The target is a DUF523 domain-containing protein.

Target sequence: MLRAKKLVLLSHCLLNVNAKVGGLANYSGAQEELISYLVQKGFGIIQLPCPEMGCGGARRWGQTRQQLDTPFFRDYCQKIFRPIMHQVIDYISNGYELVALIGINSSPSCGVNITCSAASWGGELHNWSSIESITQELELIPYPGVFMEQIIISLEVKDIKIPLLAVDEADPASSLSEIKLFLEGEV

Starting binder sequence: NPDLIDPELLKPPEDYRDYRERASILHLELAKASDPEEGWEIHDYIRQLHRRAIEASLRKKREREAQQ

Here is the predicted structure of the unmutated complex.
Amino acid sequence: MLRAKKLVLLSHCLLNVNAKVGGLANYSGAQEELISYLVQKGFGIIQLPCPEMGCGGARRWGQTRQQLDTPFFRDYCQKIFRPIMHQVIDYISNGYELVALIGINSSPSCGVNITCSAASWGGELHNWSSIESITQELELIPYPGVFMEQIIISLEVKDIKIPLLAVDEADPASSLSEIKLFLEGEV
Amino acid sequence: NPDLIDPELLKPPEDYRDYRERASILHLELAKASDPEEGWEIHDYIRQLHRRAIEASLRKKREREAQQ
Repeated sequence: MLRAKKLVLLSHCLLNVNAKVGGLANYSGAQEELISYLVQKGFGIIQLPCPEMGCGGARRWGQTRQQLDTPFFRDYCQKIFRPIMHQVIDYISNGYELVALIGINSSPSCGVNITCSAASWGGELHNWSSIESITQELELIPYPGVFMEQIIISLEVKDIKIPLLAVDEADPASSLSEIKLFLEGEV
Repeated sequence: NPDLIDPELLKPPEDYRDYRERASILHLELAKASDPEEGWEIHDYIRQLHRRAIEASLRKKREREAQQ
């Protein structure tokens, strides 16, 4: 048996749905279609840590990019990514290939090119007429999540080029098909 | 607009390294975008480049299969 020397970085929740904010789990454990494909094609998997679990834990409620985008959370994201960066650097220097990093679009931490936003959230609760009015302020914006932003910066500092792909959980079938098609050229 | 994306970034990539270089530039530009209109333009470029990378991957696969 020969090692393929091809690796994929995965956002935490793709291997462990239990780290998602309550109400957002859409599979029982791991994203089985994606994980089965990666395993069958001989990709090694590096799971990213979840900064939201590290800061807020399993009982946290939903947040947007604005709530996460603090100096502490940015620094925390850099800290928890550093061991992953050490692995990436060592793999590359030894002839291994990092073929992709797969994020989760719309996530406030792991969005690749789309994250969620609610710039008006915050302040005194009596300034809000209803919970419905609060949730109506949610929108998708063309920007990375806070963790993904820190990853992009870290990779740039080291001049490391890894393709960034994303699962779109509003349309998993389409996004998973596109990921597989991209990776077919790498096998 | 002084932040217009270089059209050379949208040309079909020639190989995997070429795609990685262009994609890295666009993702960094997205992270630096200062307003939503610029962000949506960069987002559209990233999607377009990703589609062209898929086309390149499929071409490479067909070439390998034709040579067997």

All structures and outcomes here are computed predictions, not laboratory measurements.

## Design 1

The binder bearing Y16->F/Y19->E is predicted to bind worse than the reference, the best design so far, which is initially the starting binder. Both helix 1 tyrosines originally rest against target P163 and F182, and Y16 hydrogen-bonds to the target's V99 backbone. The variant has no reliable placement. Losing that hydroxyl or putting charge beside nonpolar residues could be responsible.

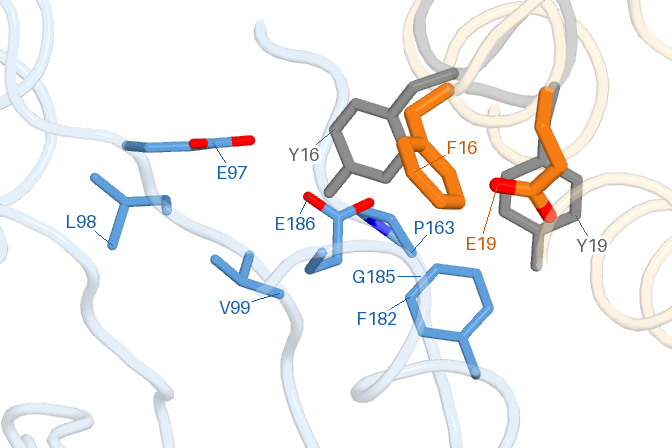
Y16->F/Y19->E near target V99, P163 and F182, with old side chains gray, new ones orange and target residues blue. Here and below, any dashes link polar atoms that lie close in one sampled model; only those that persist from model to model count as bonds in the text.

## Design 2

L30->I/R64->Y makes predicted binding far weaker. Binder L30, in helix 1, lies against target N113, P142, Y143 and P144, while R64, in helix 2, hydrogen-bonds to the target's E184 backbone. The variant does not dock convincingly, and the effects of the edits cannot be separated.

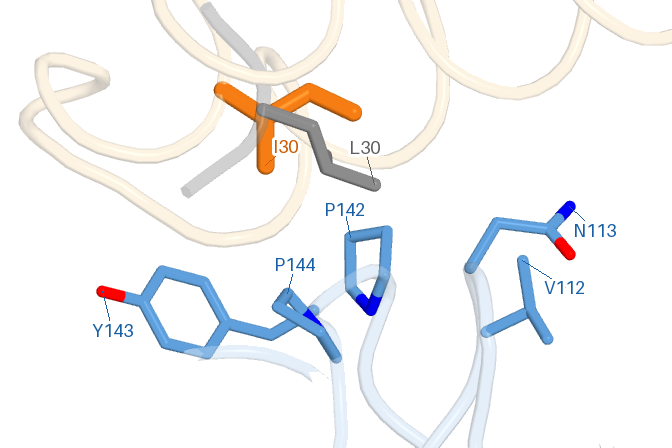
L30->I overlaid on the reference pose, near target N113, P142, Y143 and P144.

## Design 3

Following L28->H/R64->L, modelled binding falls sharply. In the reference, binder L28 in helix 1 touches target E156. Histidine is more polar, and leucine at 64 cannot supply arginine's side-chain hydrogen bond. Either change might matter, but no dependable complex emerges to show which.

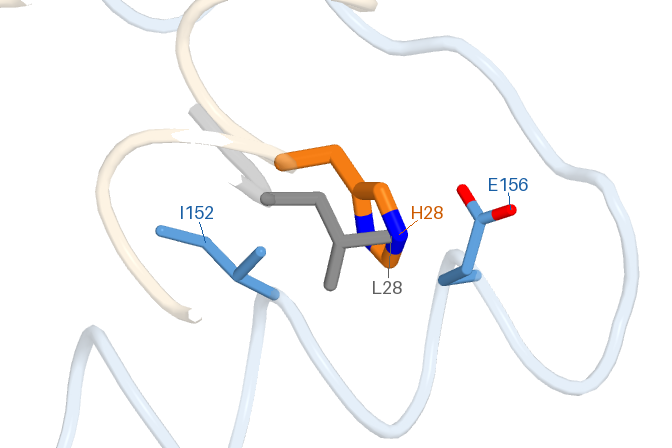
L28->H near target I152 and E156.

## Design 4

With L30->I/K60->L, the binder is expected to hold the target far less well, and its placement is uncertain. Binder K60, in helix 2, only grazes target G185 in the reference. Suspicion therefore falls on the edit shared with design 2: isoleucine branches nearer the backbone and may fit the target's P142–P144 loop poorly.

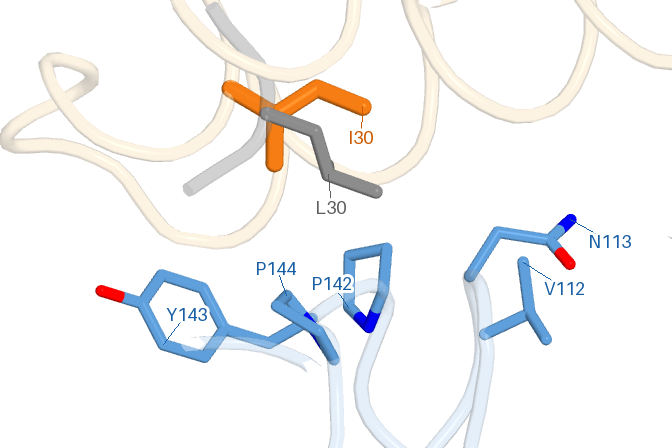
L30->I superimposed on the reference pose, beside target N113 and P142–P144.

## Design 5

H50->N strengthens predicted binding. Binder H50, in helix 2, presses against target L165 and F182, whereas asparagine only brushes L164 and L165. Reduced contact does not itself explain the gain, although a smaller side chain may relieve crowding. This design becomes the reference.

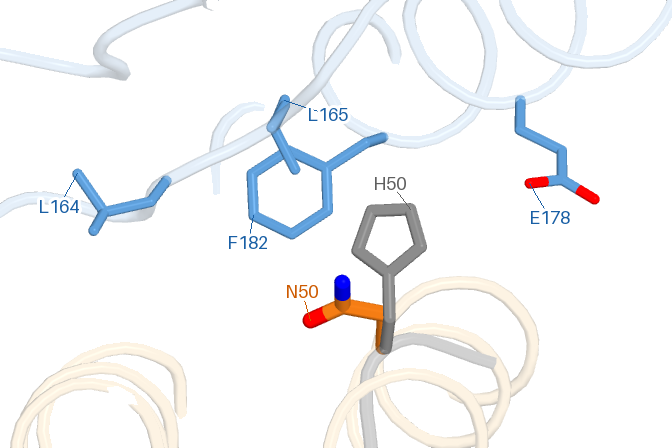
H50->N near target L164, L165 and F182.

## Design 6

After L30->P/A31->S, computed binding is greatly reduced, with no credible bound arrangement. These helix 1 positions face the target's P142–P144 loop, where the backbone of binder A31 hydrogen-bonds to target Y143. Proline removes leucine's reach and tends to disrupt helices, a plausible cause, though serine may contribute.

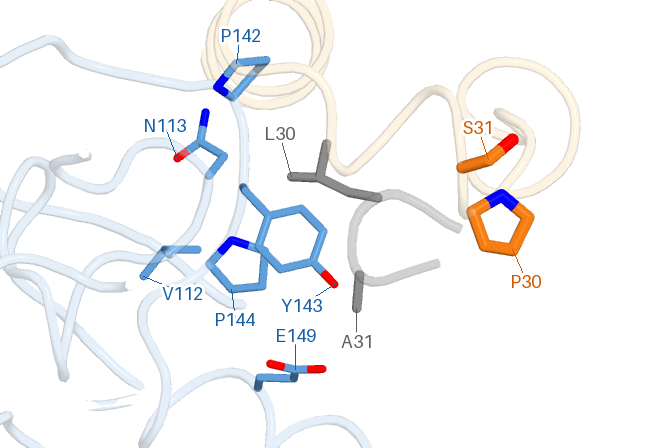
L30->P/A31->S overlaid on the reference pose, near target N113 and P142–P144.

## Design 7

The binder carrying Y19->V is predicted to bind less well than the reference. Tyrosine covers target P163 and F182, but valine makes no persistent contact, and the salt bridge from binder R20 to target E97 also disappears. Together with design 1, this suggests that the position needs a large side chain to reach this nonpolar patch.

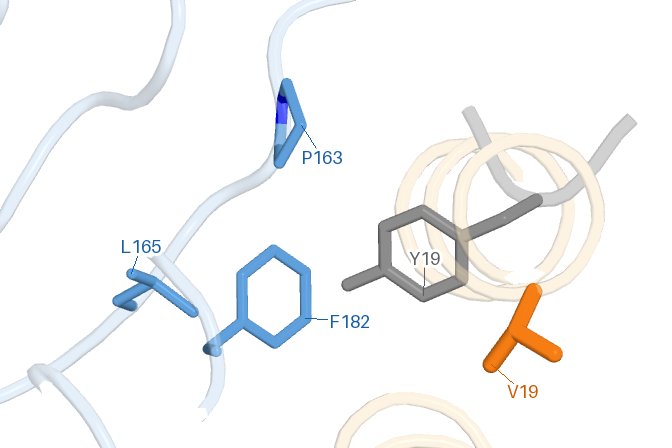
Y19->V near target P163, L165 and F182.

## Design 8

H27->Q/I54->L leaves the binder with much lower predicted affinity. Binder H27, in helix 1, meets target L164, and I54, in helix 2, sits against target E178, L181 and F182. Both replacements roughly preserve size but alter shape. The variant finds no well-defined position, and neither edit can be singled out.

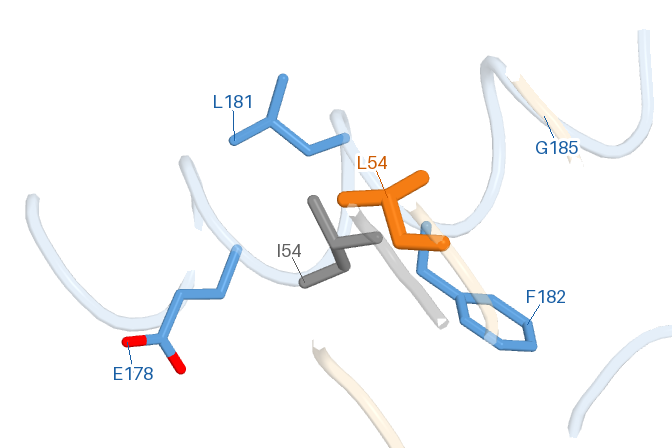
I54->L near target E178, L181 and F182.

## Design 9

Following H27->E, modelled binding drops steeply and the complex is no longer reliably predicted. Glutamate replaces the ring next to target L164 with a negative charge. Since glutamine also appears in a much weaker design, loss of histidine's flat ring may matter as well as the charge.

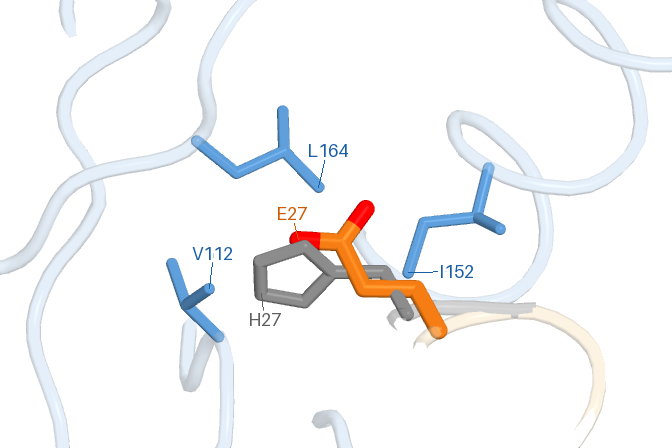
H27->E superimposed on the reference pose, near target V112, I152 and L164.

## Design 10

The binder bearing L4->G/S57->N is expected to bind better than the reference. Loop position 4 has no lasting target contact before or after. In helix 2, binder S57 hydrogen-bonds to the target's G185 backbone, whereas N57 bonds to the F182 backbone and lies against G185. The longer amide may fit this helix end better, although its effect is not isolated. Both edits are carried forward.

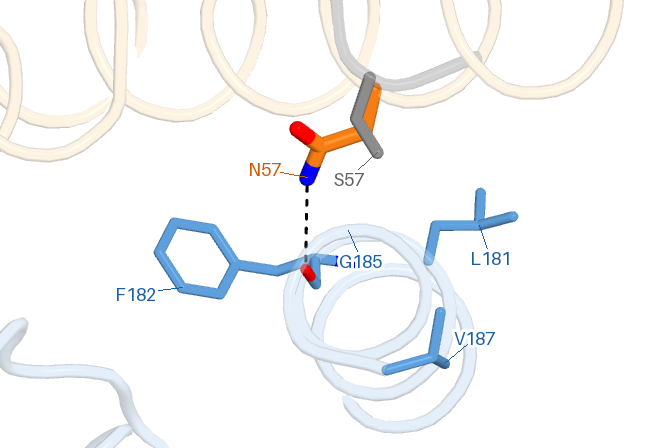
S57->N near target L181, F182 and G185.

## Design 11

R20->F/E21->Q greatly weakens predicted binding. In helix 1, binder R20 forms a salt bridge with target E97 and touches K161 and P163. Phenylalanine meets P163 and F182 but cannot pair with E97, while Q21 contacts target K161 more fully than E21 did. Helix 2 gains contacts at the target's C-terminus, but binder Y16 loses F182 and E186, and Y19 loses P163. Those losses and the missing salt bridge probably outweigh the gains.

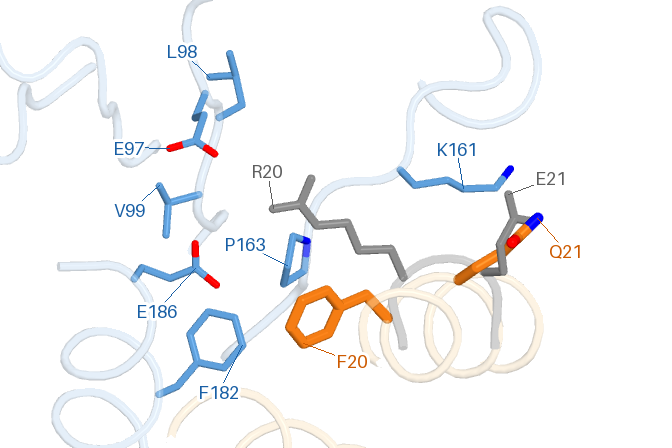
R20->F/E21->Q near target E97, K161, P163 and F182.

## Design 12

With L30->M, computed binding is much reduced. Methionine keeps leucine's contacts with target N113, P142 and Y143 but loses P144. Hydrophobicity alone seems insufficient here: the isoleucine, proline and methionine variants all suggest that this loop favors leucine's particular shape.

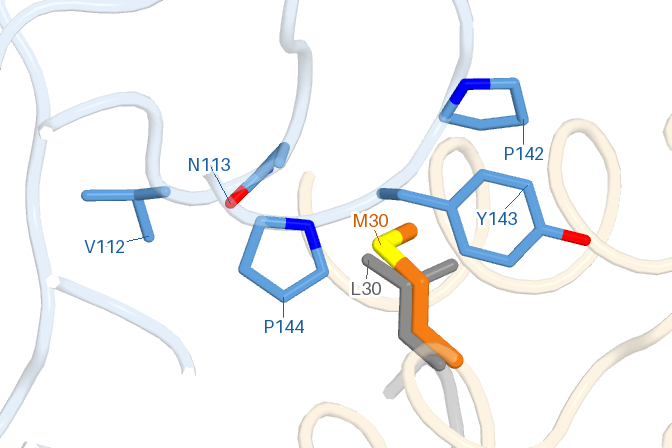
L30->M near target N113, P142, Y143 and P144.

## Design 13

The binder carrying A33->L is predicted to bind far worse than the reference. This position lies in the loop between the binder's helices, and both side chains make only glancing contact with target Y143. The contacts do not explain the loss.

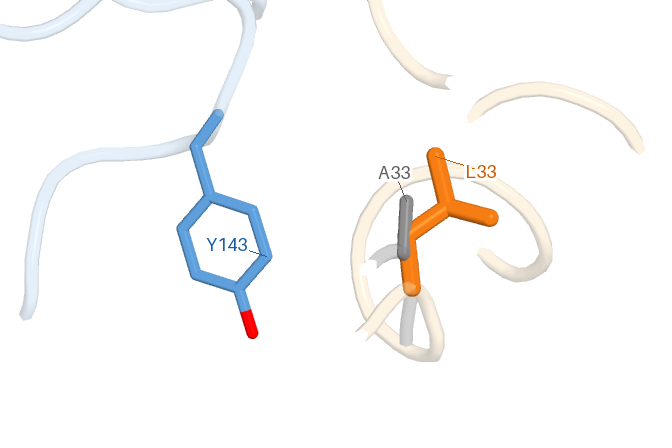
A33->L near target Y143.

## Design 14

Y16->L/R20->H sharply lowers expected affinity. Binder Y16 rests against target F182 and E186, while leucine just skims E186. H20 keeps target K161 and P163 and adds I162, but loses the E97 salt bridge. Both replacements are shorter, and their reduced reach may loosen this end of helix 1.

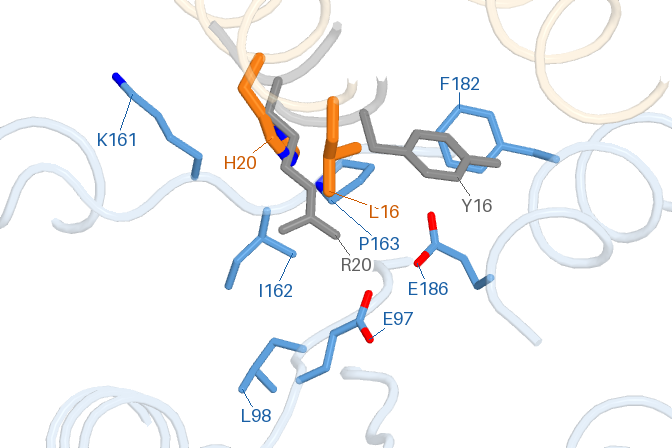
Y16->L/R20->H near target E97, K161, P163, F182 and E186.

## Design 15

Following Y16->M/P36->I, predicted binding is enhanced. Flexible methionine retains tyrosine's contacts with target F182 and E186. In helix 2, binder P36 scarcely reaches target P142, whereas isoleucine sits against both I141 and P142. Binder R20 also gains a hydrogen bond to the target's L98 backbone. Added nonpolar contact may explain the improvement, but neither edit is tested alone. Both enter the reference.

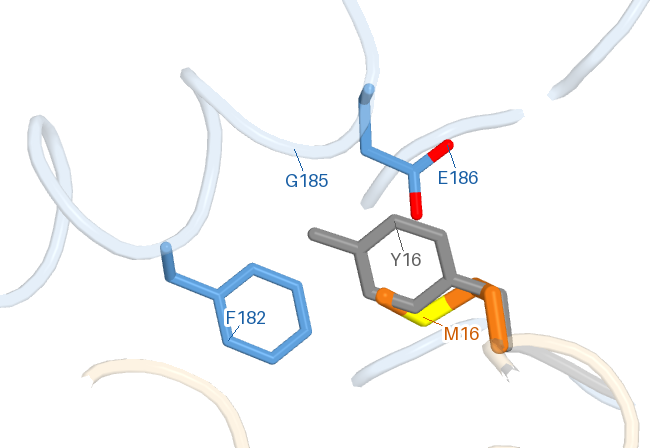
Y16->M near target F182, G185 and E186.

## Design 16

The binder bearing M16->R/R20->F is predicted to bind far less tightly. R16 exchanges methionine's packing for hydrogen bonds to the backbones of target F182, G185 and E186, and contact with V187. F20 keeps only P163, giving up salt bridges to target E97 and E186 and hydrogen bonds to the L98 and K161 backbones. Binder E21 also loses its salt bridge to K161. New contacts near the target's C-terminus apparently cannot replace this polar network.

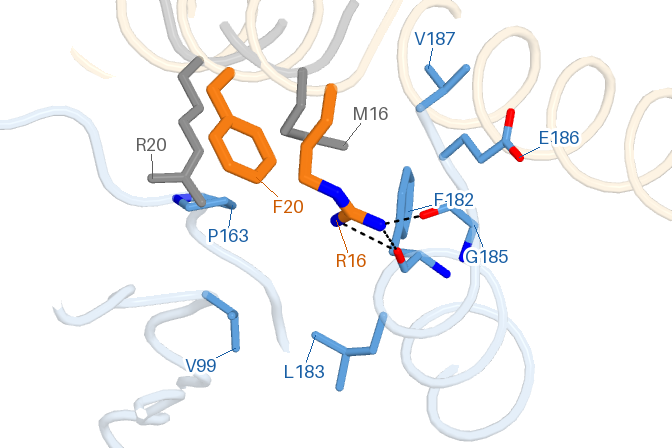
M16->R/R20->F near target P163, F182, G185, E186 and V187.

## Final design and target preferences

The best overall is design 15, which carries L4->G/Y16->M/P36->I/H50->N/S57->N. It has a confidently modelled interface and is predicted to bind far better than the starting binder.

Final binder sequence: NPDGIDPELLKPPEDMRDYRERASILHLELAKASDIEEGWEIHDYIRQLNRRAIEANLRKKREREAQQ

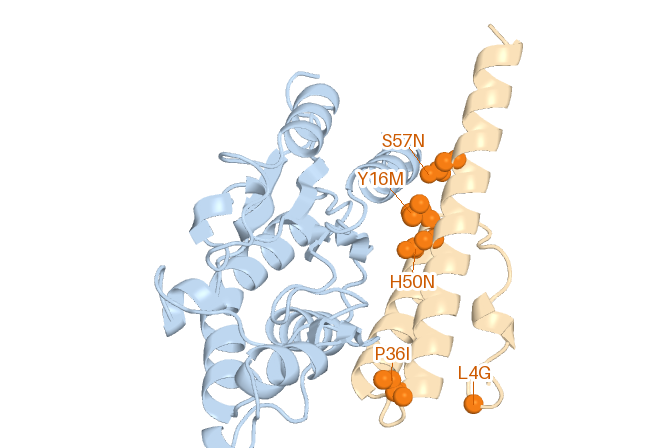
The final complex, with the target pale blue, the binder pale orange and side chains that differ from the start shown as orange spheres.

The predictions favor nonpolar coverage of two target patches. Around target P163 and F182, the binder uses a large aromatic at 19, supported by M16, A53 and I54. Along target I141–P144, it uses leucine at 30, with A31, I36 and W40. Single edits support keeping Y19, L30, the small A33 and H27 beside target L164.

Favored polar residues include R20, which pairs with target E97 and E186, though it is never replaced alone. In the final model, binder E21 pairs with target K161, H43 hydrogen-bonds to N113, and N57 bonds to the F182 backbone. Position 50 does better with asparagine than histidine.

The predictions argue against shortening Y19, putting glutamate at 27, reshaping L30, placing leucine at 33 or giving up R20's charge and reach.